# Fitting an antibody Fv to a YlxR domain-containing protein

The site on this YlxR domain-containing protein posed an awkward chemical problem. It mixed acidic, basic and small polar side chains with scattered hydrophobic ones, across helices, strands and loops. Polar groups are comfortable in water, so a binder that covers them has to repay the lost hydration with well-placed partners.

Target sequence: MKKKKKVPERKCVITNEMKPKKDLIRIVRNKEGEVFVDETGKKNGRGAYLSKDKSVIEQARKTGILNKTLNAEISPTIYDELEALVEGD

Starting Fv: VH: EVQLVESGGGLVQPGGSLRLSCAASGYVFEYYNIHWVRQAPGKGLEWVARVDPLRGKTSYNQKFKGRFTLSVDNSKNTAYLQMNSLRAEDTAVYYCARGWLDWWGQGTLVTVSS VL: DIQMTQSPSSLSASVGDRVTITCRSSQSIITKEGRNRLHWYQQKPGKAPKLLIYTASRLQSGVPSRFSGSGSGTDFTLTISSLQPEDFATYFCSQNYKGLVTFGQGTKVEIK

Predicted structure:
Amino acid sequence: MKKKKKVPERKCVITNEMKPKKDLIRIVRNKEGEVFVDETGKKNGRGAYLSKDKSVIEQARKTGILNKTLNAEISPTIYDELEALVEGD
Amino acid sequence: EVQLVESGGGLVQPGGSLRLSCAASGYVFEYYNIHWVRQAPGKGLEWVARVDPLRGKTSYNQKFKGRFTLSVDNSKNTAYLQMNSLRAEDTAVYYCARGWLDWWGQGTLVTVSS
Amino acid sequence: DIQMTQSPSSLSASVGDRVTITCRSSQSIITKEGRNRLHWYQQKPGKAPKLLIYTASRLQSGVPSRFSGSGSGTDFTLTISSLQPEDFATYFCSQNYKGLVTFGQGTKVEIK
Repeated sequence: MKKKKKVPERKCVITNEMKPKKDLIRIVRNKEGEVFVDETGKKNGRGAYLSKDKSVIEQARKTGILNKTLNAEISPTIYDELEALVEGD
Repeated sequence: EVQLVESGGGLVQPGGSLRLSCAASGYVFEYYNIHWVRQAPGKGLEWVARVDPLRGKTSYNQKFKGRFTLSVDNSKNTAYLQMNSLRAEDTAVYYCARGWLDWWGQGTLVTVSS
Repeated sequence: DIQMTQSPSSLSASVGDRVTITCRSSQSIITKEGRNRLHWYQQKPGKAPKLLIYTASRLQSGVPSRFSGSGSGTDFTLTISSLQPEDFATYFCSQNYKGLVTFGQGTKVEIK
């Protein structure tokens, strides 16, 4: 049996579970203080990760954990974008 | 359920002082900024100031020239607006609001009159 | 200081009318990421303002779809497609570009 290559993991700030990065969405705050969804994983700034899960995104909106994690006031537009990414097909 | 309750309004003479309170519940207080916004009778909305409860950072509308001071008590989930050297033009309903101004209290009336 | 100018200051309309209110900022309030820092509020007498539209065009949860927002940069519009009895109120725009907040002077929508 061939072993699969290890995939980098990150912690979801809502569930505190480690997951492969491909199963997470990165949200980043740049040095100008603007917060945006980073689909590339390459944008500069402080980052936080959320599971690609509608209930996790709803919980992040309710609790405001991203405000703490990113040291910024998170625009409601960010949560709209996150929800769109998990509602996809 | 998010709730913001203002208190501390009342009648005060010109030159006097009042401290307004904004008691918050239903969310993690330190995670959201608190704003104060006022509205003179029959007039529009005027932003007064904002405080970040986690870091203690404040920002003010410079119109108030240091007469107003925001503070927080995180153990009580409460923000305070200390208003000094009050003038007749400071007569207004004072609202506190959270975050992106998406949750507002019902306001407390401050009347500055002799 | 970013000044927000609304037009008109007041208007009279009938139930069912289409109503438009404009808001102009004294400088651009769009971020480098393309987000307009412009928001619309409704206020009824004796009540706190209620958020209707955020980021120029996004409808707040629970707000009827007859409300819509448009515009970018400096010029913004709130539209009520078919005015209802509960929509007679005062409407404010606001901006929060780069951390400071200012409001337009308000637009009172009255029954004709």

All structures and changes in binding described here came from a model's predictions, with nothing measured at the bench. Numbering runs sequentially along each chain, without an antibody numbering scheme. Binder residues carry VH or VL, and residues without a chain label belong to the target.

In the starting complex, VH lay against the target stretch from R61 to P76, while VL met the strand bearing E34 and F36 and the helix from P76 to E81. Each round tested a replacement on the best design so far, called the parent, and only improvements were carried forward.

## Round 1: VH R55Y

VH R55Y, in CDR-H2, made the Fv less likely to bind, by the model. The arginine had rested against target N71 and hydrogen-bonded to it. A rigid ring may have been unable to follow that flexible side chain, but the tyrosine could not be placed reliably enough to tell.

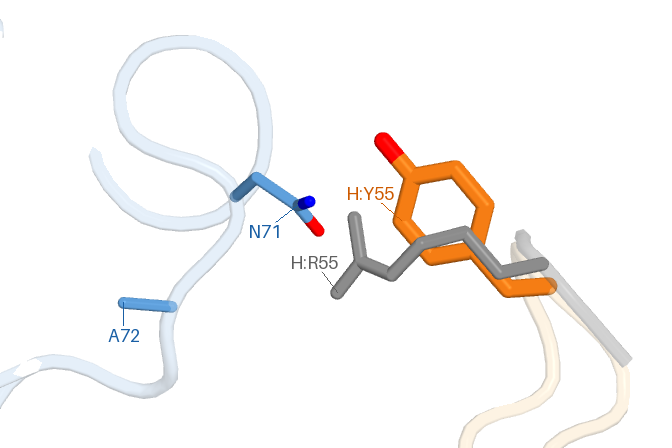
VH R55Y near target N71 and A72, with the old side chain gray, the new one orange and target residues blue. In every panel, a dashed line is a polar contact in that particular model; the discussion ignores those that don't recur across predictions.

## Round 2: VL E33D

With VL E33D in CDR-L1, predicted binding became less likely. Glutamate had lain against target E34 and F36, whereas the aspartate's position was uncertain. Since the charge was preserved, the loss of a methylene group, and the reach it provided, was a plausible cause.

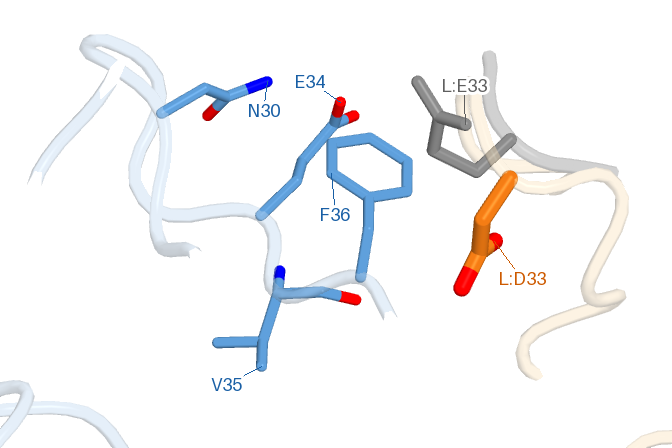
VL E33D beside target N30, E34, V35 and F36.

## Round 3: VL R58S

The CDR-L2 replacement VL R58S left the modelled chance of binding about the same. Arginine had contacted target T77 and formed a salt bridge with D80, while serine only grazed them. That ion pair apparently contributed little net benefit, as often happens where water competes. The parent kept its arginine.

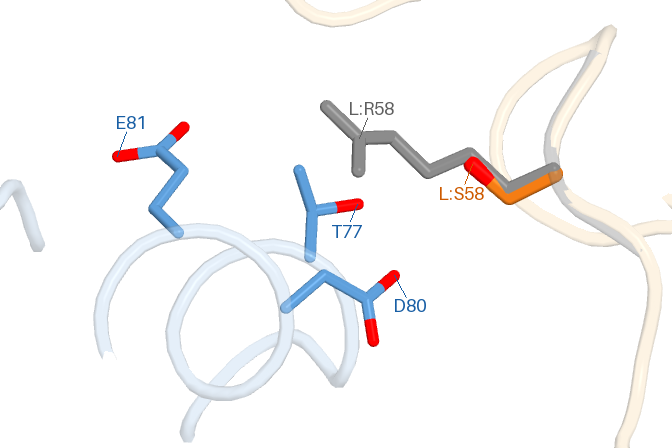
VL R58S with target T77, D80 and E81.

## Round 4: VL T55V

The model rated VL T55V, also in CDR-L2, less likely to bind. Threonine had hydrogen-bonded to target T77. Valine is nearly the same shape but has a methyl in place of the hydroxyl, so the missing bond was the natural suspect, although no dependable pose emerged to confirm it.

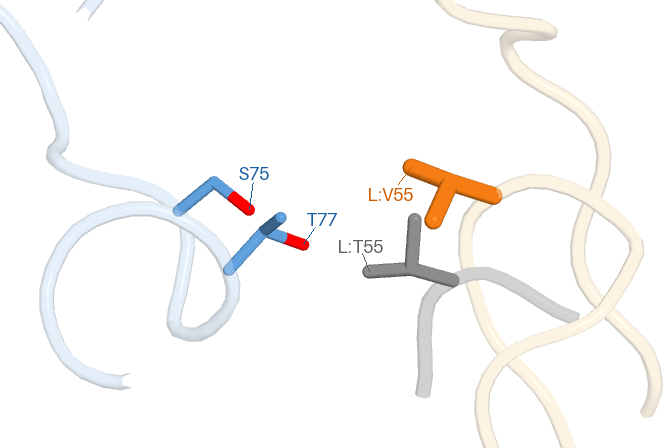
VL T55V near target S75 and T77.

## Round 5: VL Y54F

VL Y54F, a framework replacement, was predicted to be about as likely to bind as the parent and was not kept. Phenylalanine gave up the hydrogen bond to target D80, stayed against P76 and added contact with T77, which VL R35 stopped touching. The tyrosine hydroxyl therefore seemed dispensable.

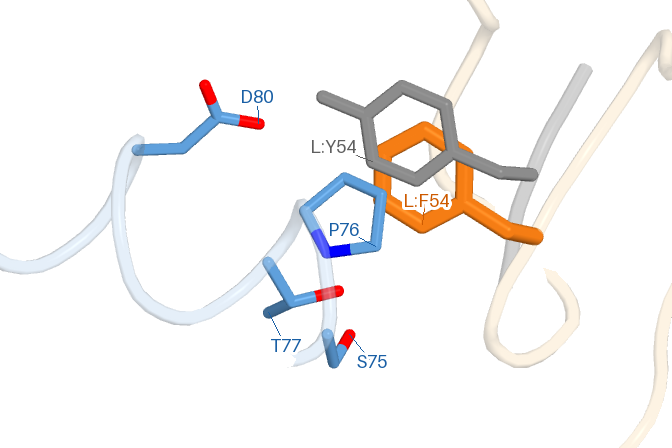
VL Y54F alongside target S75, P76, T77 and D80.

## Round 6: VH N33A

VH N33A, in CDR-H1, made binding more likely in the model and became the new parent. Asparagine had hydrogen-bonded to target E73 through both backbone and side chain, and alanine retained just the backbone bond. Perhaps the amide had cost more in dehydration or crowding than its own bond returned.

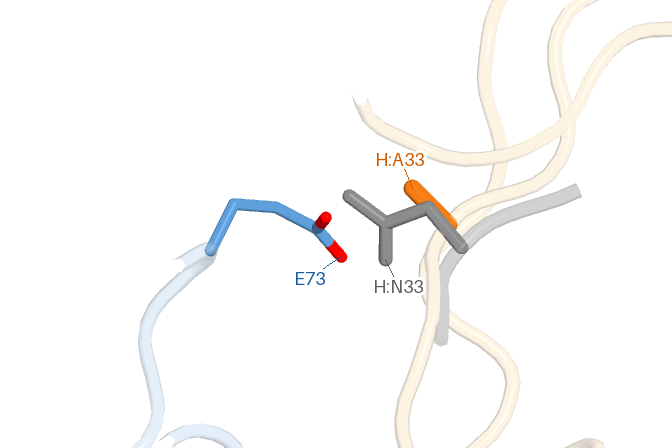
VH N33A next to target E73.

## Round 7: VL T31N

Binding was far less likely, by the model, after VL T31N in CDR-L1. Threonine had nestled against target E34, but asparagine found no well-defined position. The compact, branched threonine may have provided a fit or loop shape that the longer amide could not.

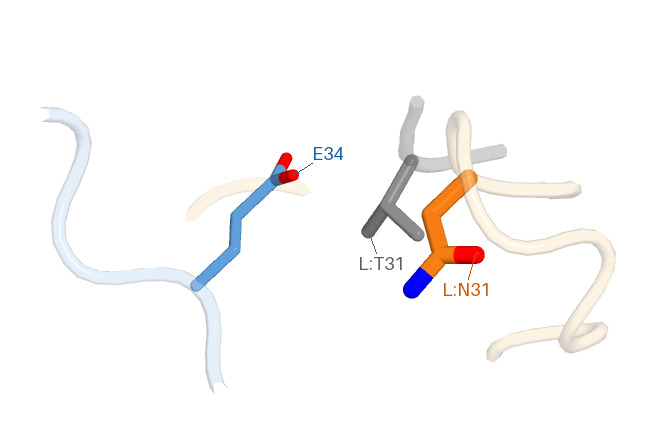
VL T31N next to target E34.

## Round 8: VH Y32F

The model judged VH Y32F, in CDR-H1, far more likely to bind, and it was carried forward. Tyrosine had originally hydrogen-bonded to the backbone of target R61 and G64, but in the current parent it only brushed that region. Phenylalanine packed against T63 and G64. Elsewhere, VH L54 gained contact with K68, and VH W100 bonded to the backbone of E73. Removing a hydroxyl that no longer had a steady target partner probably let the ring settle closer.

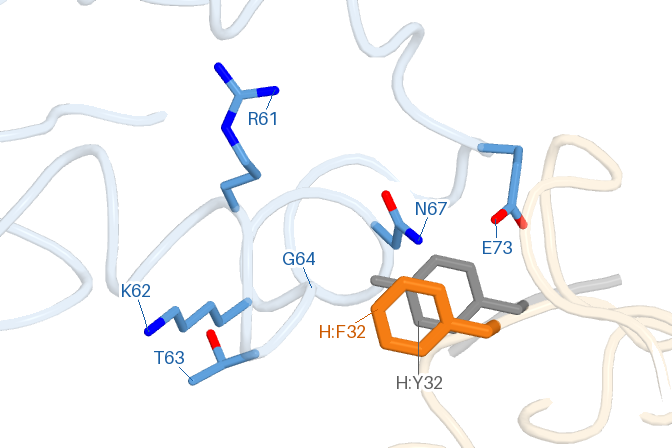
VH Y32F among target R61, K62, T63, G64, N67 and E73.

## Round 9: VH K57R

VH K57R, in CDR-H2, made no appreciable difference to the predicted likelihood of binding. Neither lysine nor arginine held a lasting contact with the target, so exchanging one positive group for another presumably had little to act on. Lysine stayed.

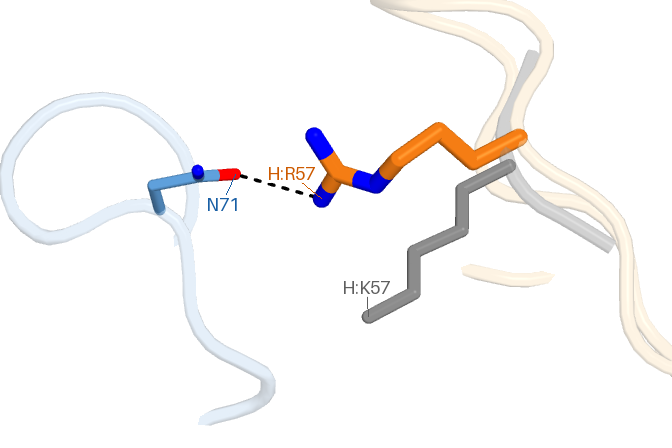
VH K57R shown with target N71.

## Round 10: VH G99A

Adding a methyl group in CDR-H3 through VH G99A made the Fv less likely to bind, by the model. Both residues merely skimmed target E73, so the contacts did not explain the loss. Glycine may have allowed a backbone shape that suited the neighbouring VH W100.

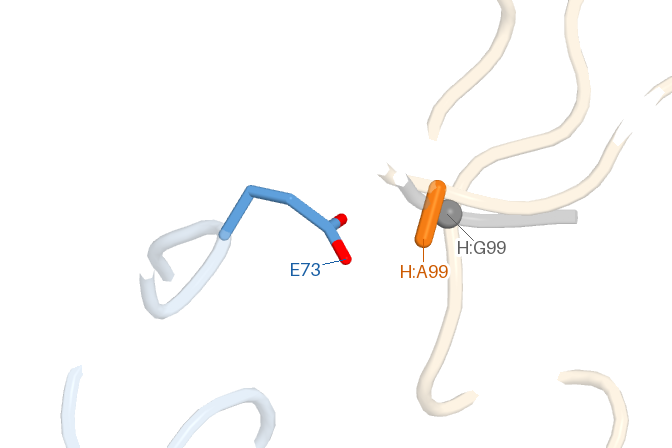
VH G99A near target E73.

## Round 11: VL T55N

VL T55N came out far less likely to bind in the prediction. Asparagine kept the hydrogen bond to target T77 and added one to S75, and VL Y54 also reached T77. However, VL R35 lost its contact with T77, and VL E33 came close to the like-charged E34. The larger side chain may have bought its local bond by displacing the surrounding interface.

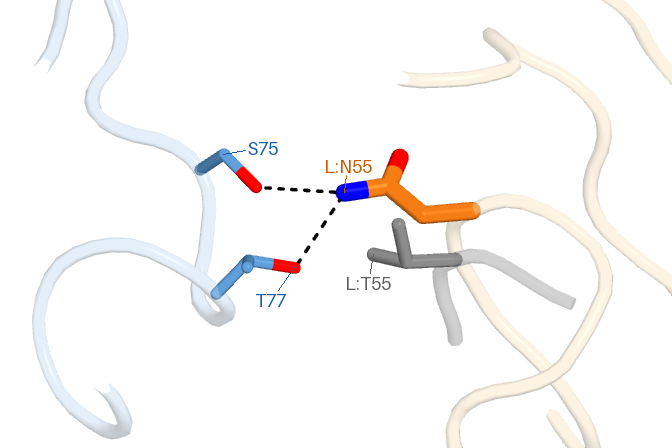
VL T55N beside target S75 and T77.

## Round 12: VL T31K

By the model, VL T31K lowered the likelihood of binding. Despite its opposite charge, lysine hardly touched target E34, where threonine had packed. VL R35 gained contact with I78, but VL E33 approached the negative E34, and the backbone-mediated bonds from VH A33 and VH W100 to E73 disappeared. The disturbance seemed to spread across both chains.

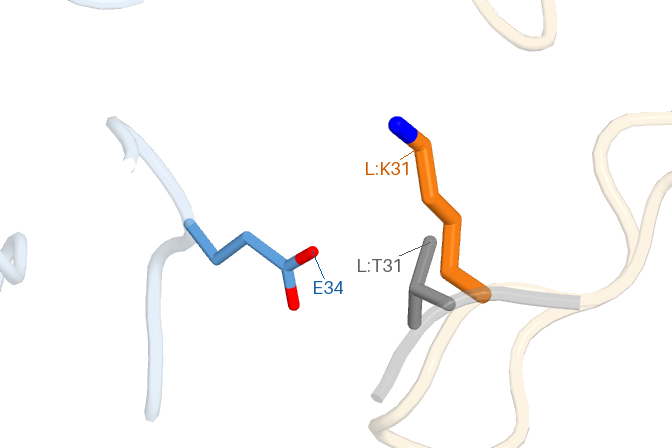
VL T31K with target E34.

## Round 13: VL Y54D

VL Y54D gave a design more likely to bind, according to the model, and it became the parent. Tyrosine had leaned on target P76 and D80 and hydrogen-bonded to the latter. Aspartate instead bonded to S75, T77 and the T77 backbone. These residues lay at the start of a helix, where exposed backbone NH groups and nearby hydroxyls suit a carboxylate, which probably explained the gain.

Further away, VL E33 formed a salt bridge with K43, VH A33 packed against E73, and VL R58 met T77. The VH L54 and VH W100 contacts gained in round 8 were lost, as was that of VL R35 with T77.

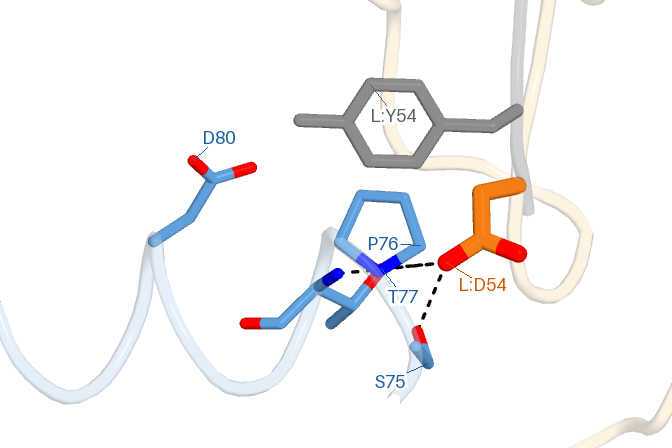
VL Y54D alongside target S75, P76, T77 and D80.

## Round 14: VH Y31F

Predicted binding was essentially unchanged by VH Y31F in CDR-H1, so tyrosine remained. Either ring lay against target G64, I65 and K68, with the same backbone hydrogen bond to N67. The ring appeared to do the work here, with the hydroxyl neither helping nor obstructing.

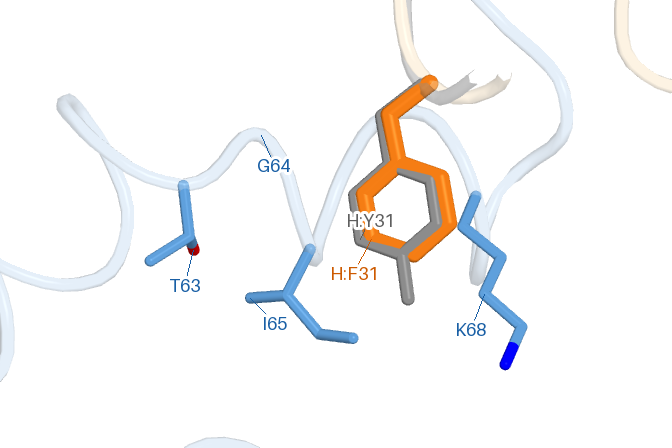
VH Y31F among target T63, G64, I65 and K68.

## Round 15: VL E33N

VL E33N left the Fv far less likely to bind, by the model. Asparagine preserved the backbone bond to target E34 and the contact with F36, but lost the packing against E34 and the salt bridge to K43. VL T55 gained a bond to T77, while VL D54 lost its bonds to S75 and the T77 backbone, and VL Q60 left P76. Together with round 2, this suggested that glutamate's length mattered, and probably its charge too.

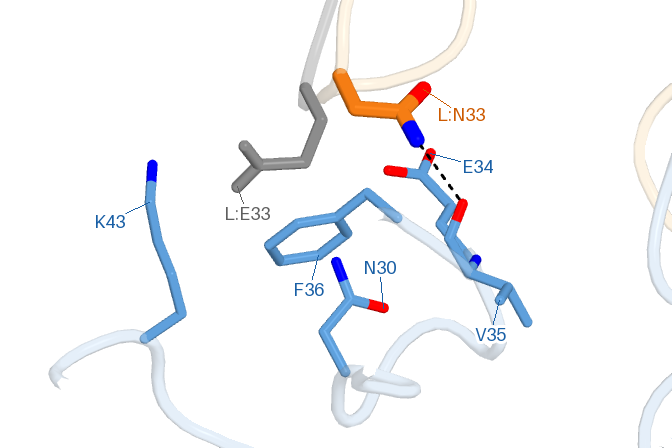
VL E33N with target N30, E34, V35, F36 and K43.

## Round 16: VH R55Y

Tested on the current parent, VH R55Y was about equally likely to bind in the model and was not adopted. Tyrosine stayed against target N71 without arginine's hydrogen bond. The same replacement had hurt in round 1, so the improved interface may have depended less on that bond.

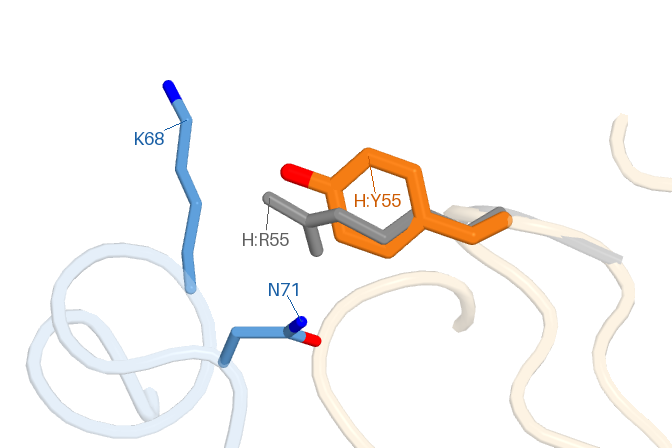
VH R55Y near target K68 and N71.

## Round 17: VL T31K

Repeating VL T31K on this parent made modelled binding far less likely. Lysine stayed against target E34 and exchanged threonine's hydrogen bond for a salt bridge. Yet VL E33 lost its backbone bond and packing with E34, and VH W100 lost I74. New contacts of VH V28 with T63, VH D102 with P76 and VL R35 with F36 did not compensate. The long side chain probably disrupted a close fit against the strand.

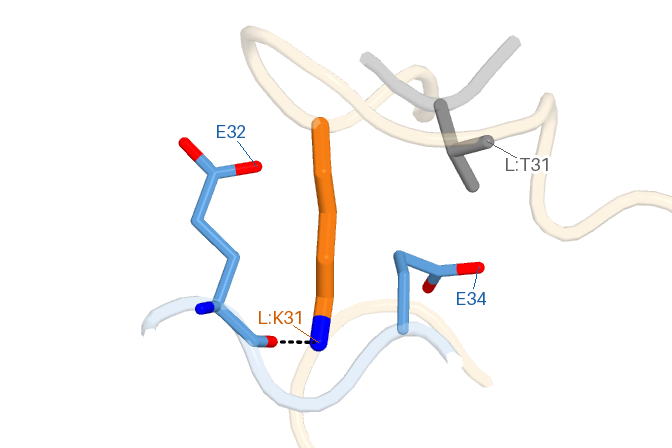
VL T31K beside target E32 and E34.

## Round 18: VL Q60I

The model found VL Q60I, in CDR-L2, about as likely to bind as the parent, which was retained. Glutamine had rested on target P76, whereas isoleucine made only glancing contact with P76 and T77. VL R58 switched its salt bridge from D80 to E81, and VL D54 traded its bond to the T77 backbone for packing. These shifts may have roughly cancelled.

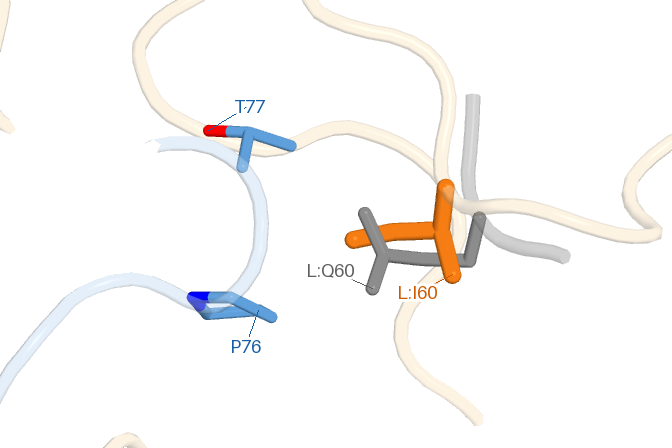
VL Q60I near target P76 and T77.

## The final design: VH Y32F/N33A with VL Y54D

The best design came from round 13 and combined VH Y32F/N33A with VL Y54D. By the model, it was far more likely to bind than the starting Fv, and its interface was predicted with confidence.

Final sequence: VH: EVQLVESGGGLVQPGGSLRLSCAASGYVFEYFAIHWVRQAPGKGLEWVARVDPLRGKTSYNQKFKGRFTLSVDNSKNTAYLQMNSLRAEDTAVYYCARGWLDWWGQGTLVTVSS VL: DIQMTQSPSSLSASVGDRVTITCRSSQSIITKEGRNRLHWYQQKPGKAPKLLIDTASRLQSGVPSRFSGSGSGTDFTLTISSLQPEDFATYFCSQNYKGLVTFGQGTKVEIK

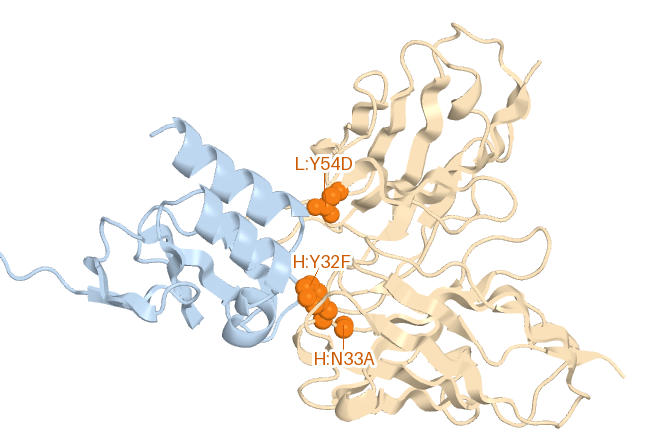
The final complex, with the target pale blue, the binder pale orange and side chains that differ from the start as orange spheres.

## What this target wanted from a binder

On VH, the predictions favored aromatic rings against the surface around target G64: either tyrosine or phenylalanine at VH 31, and phenylalanine at VH 32. Near E73 they favored small residues, alanine at VH 33 and glycine at VH 99. VH W100 covered E73 through P76, although it was never replaced to test its contribution.

On VL, they favored polar groups with the appropriate reach. Aspartate at VL 54 engaged the helix start at S75 and T77, threonine at VL 31 fitted against E34, and glutamate at VL 33 spanned E34, F36 and K43. Threonine was also preferred to valine or asparagine at VL 55. VH 57, VL 58 and VL 60 tolerated the replacements tried, as did VH 55 in the later parent.

The predictions argued against lengthening VL 31, shortening VL 33 or enlarging VH 99. They also warned against judging a replacement by its own new hydrogen bond or salt bridge, since such gains sometimes came with lost neighbouring contacts and a much lower predicted chance of binding.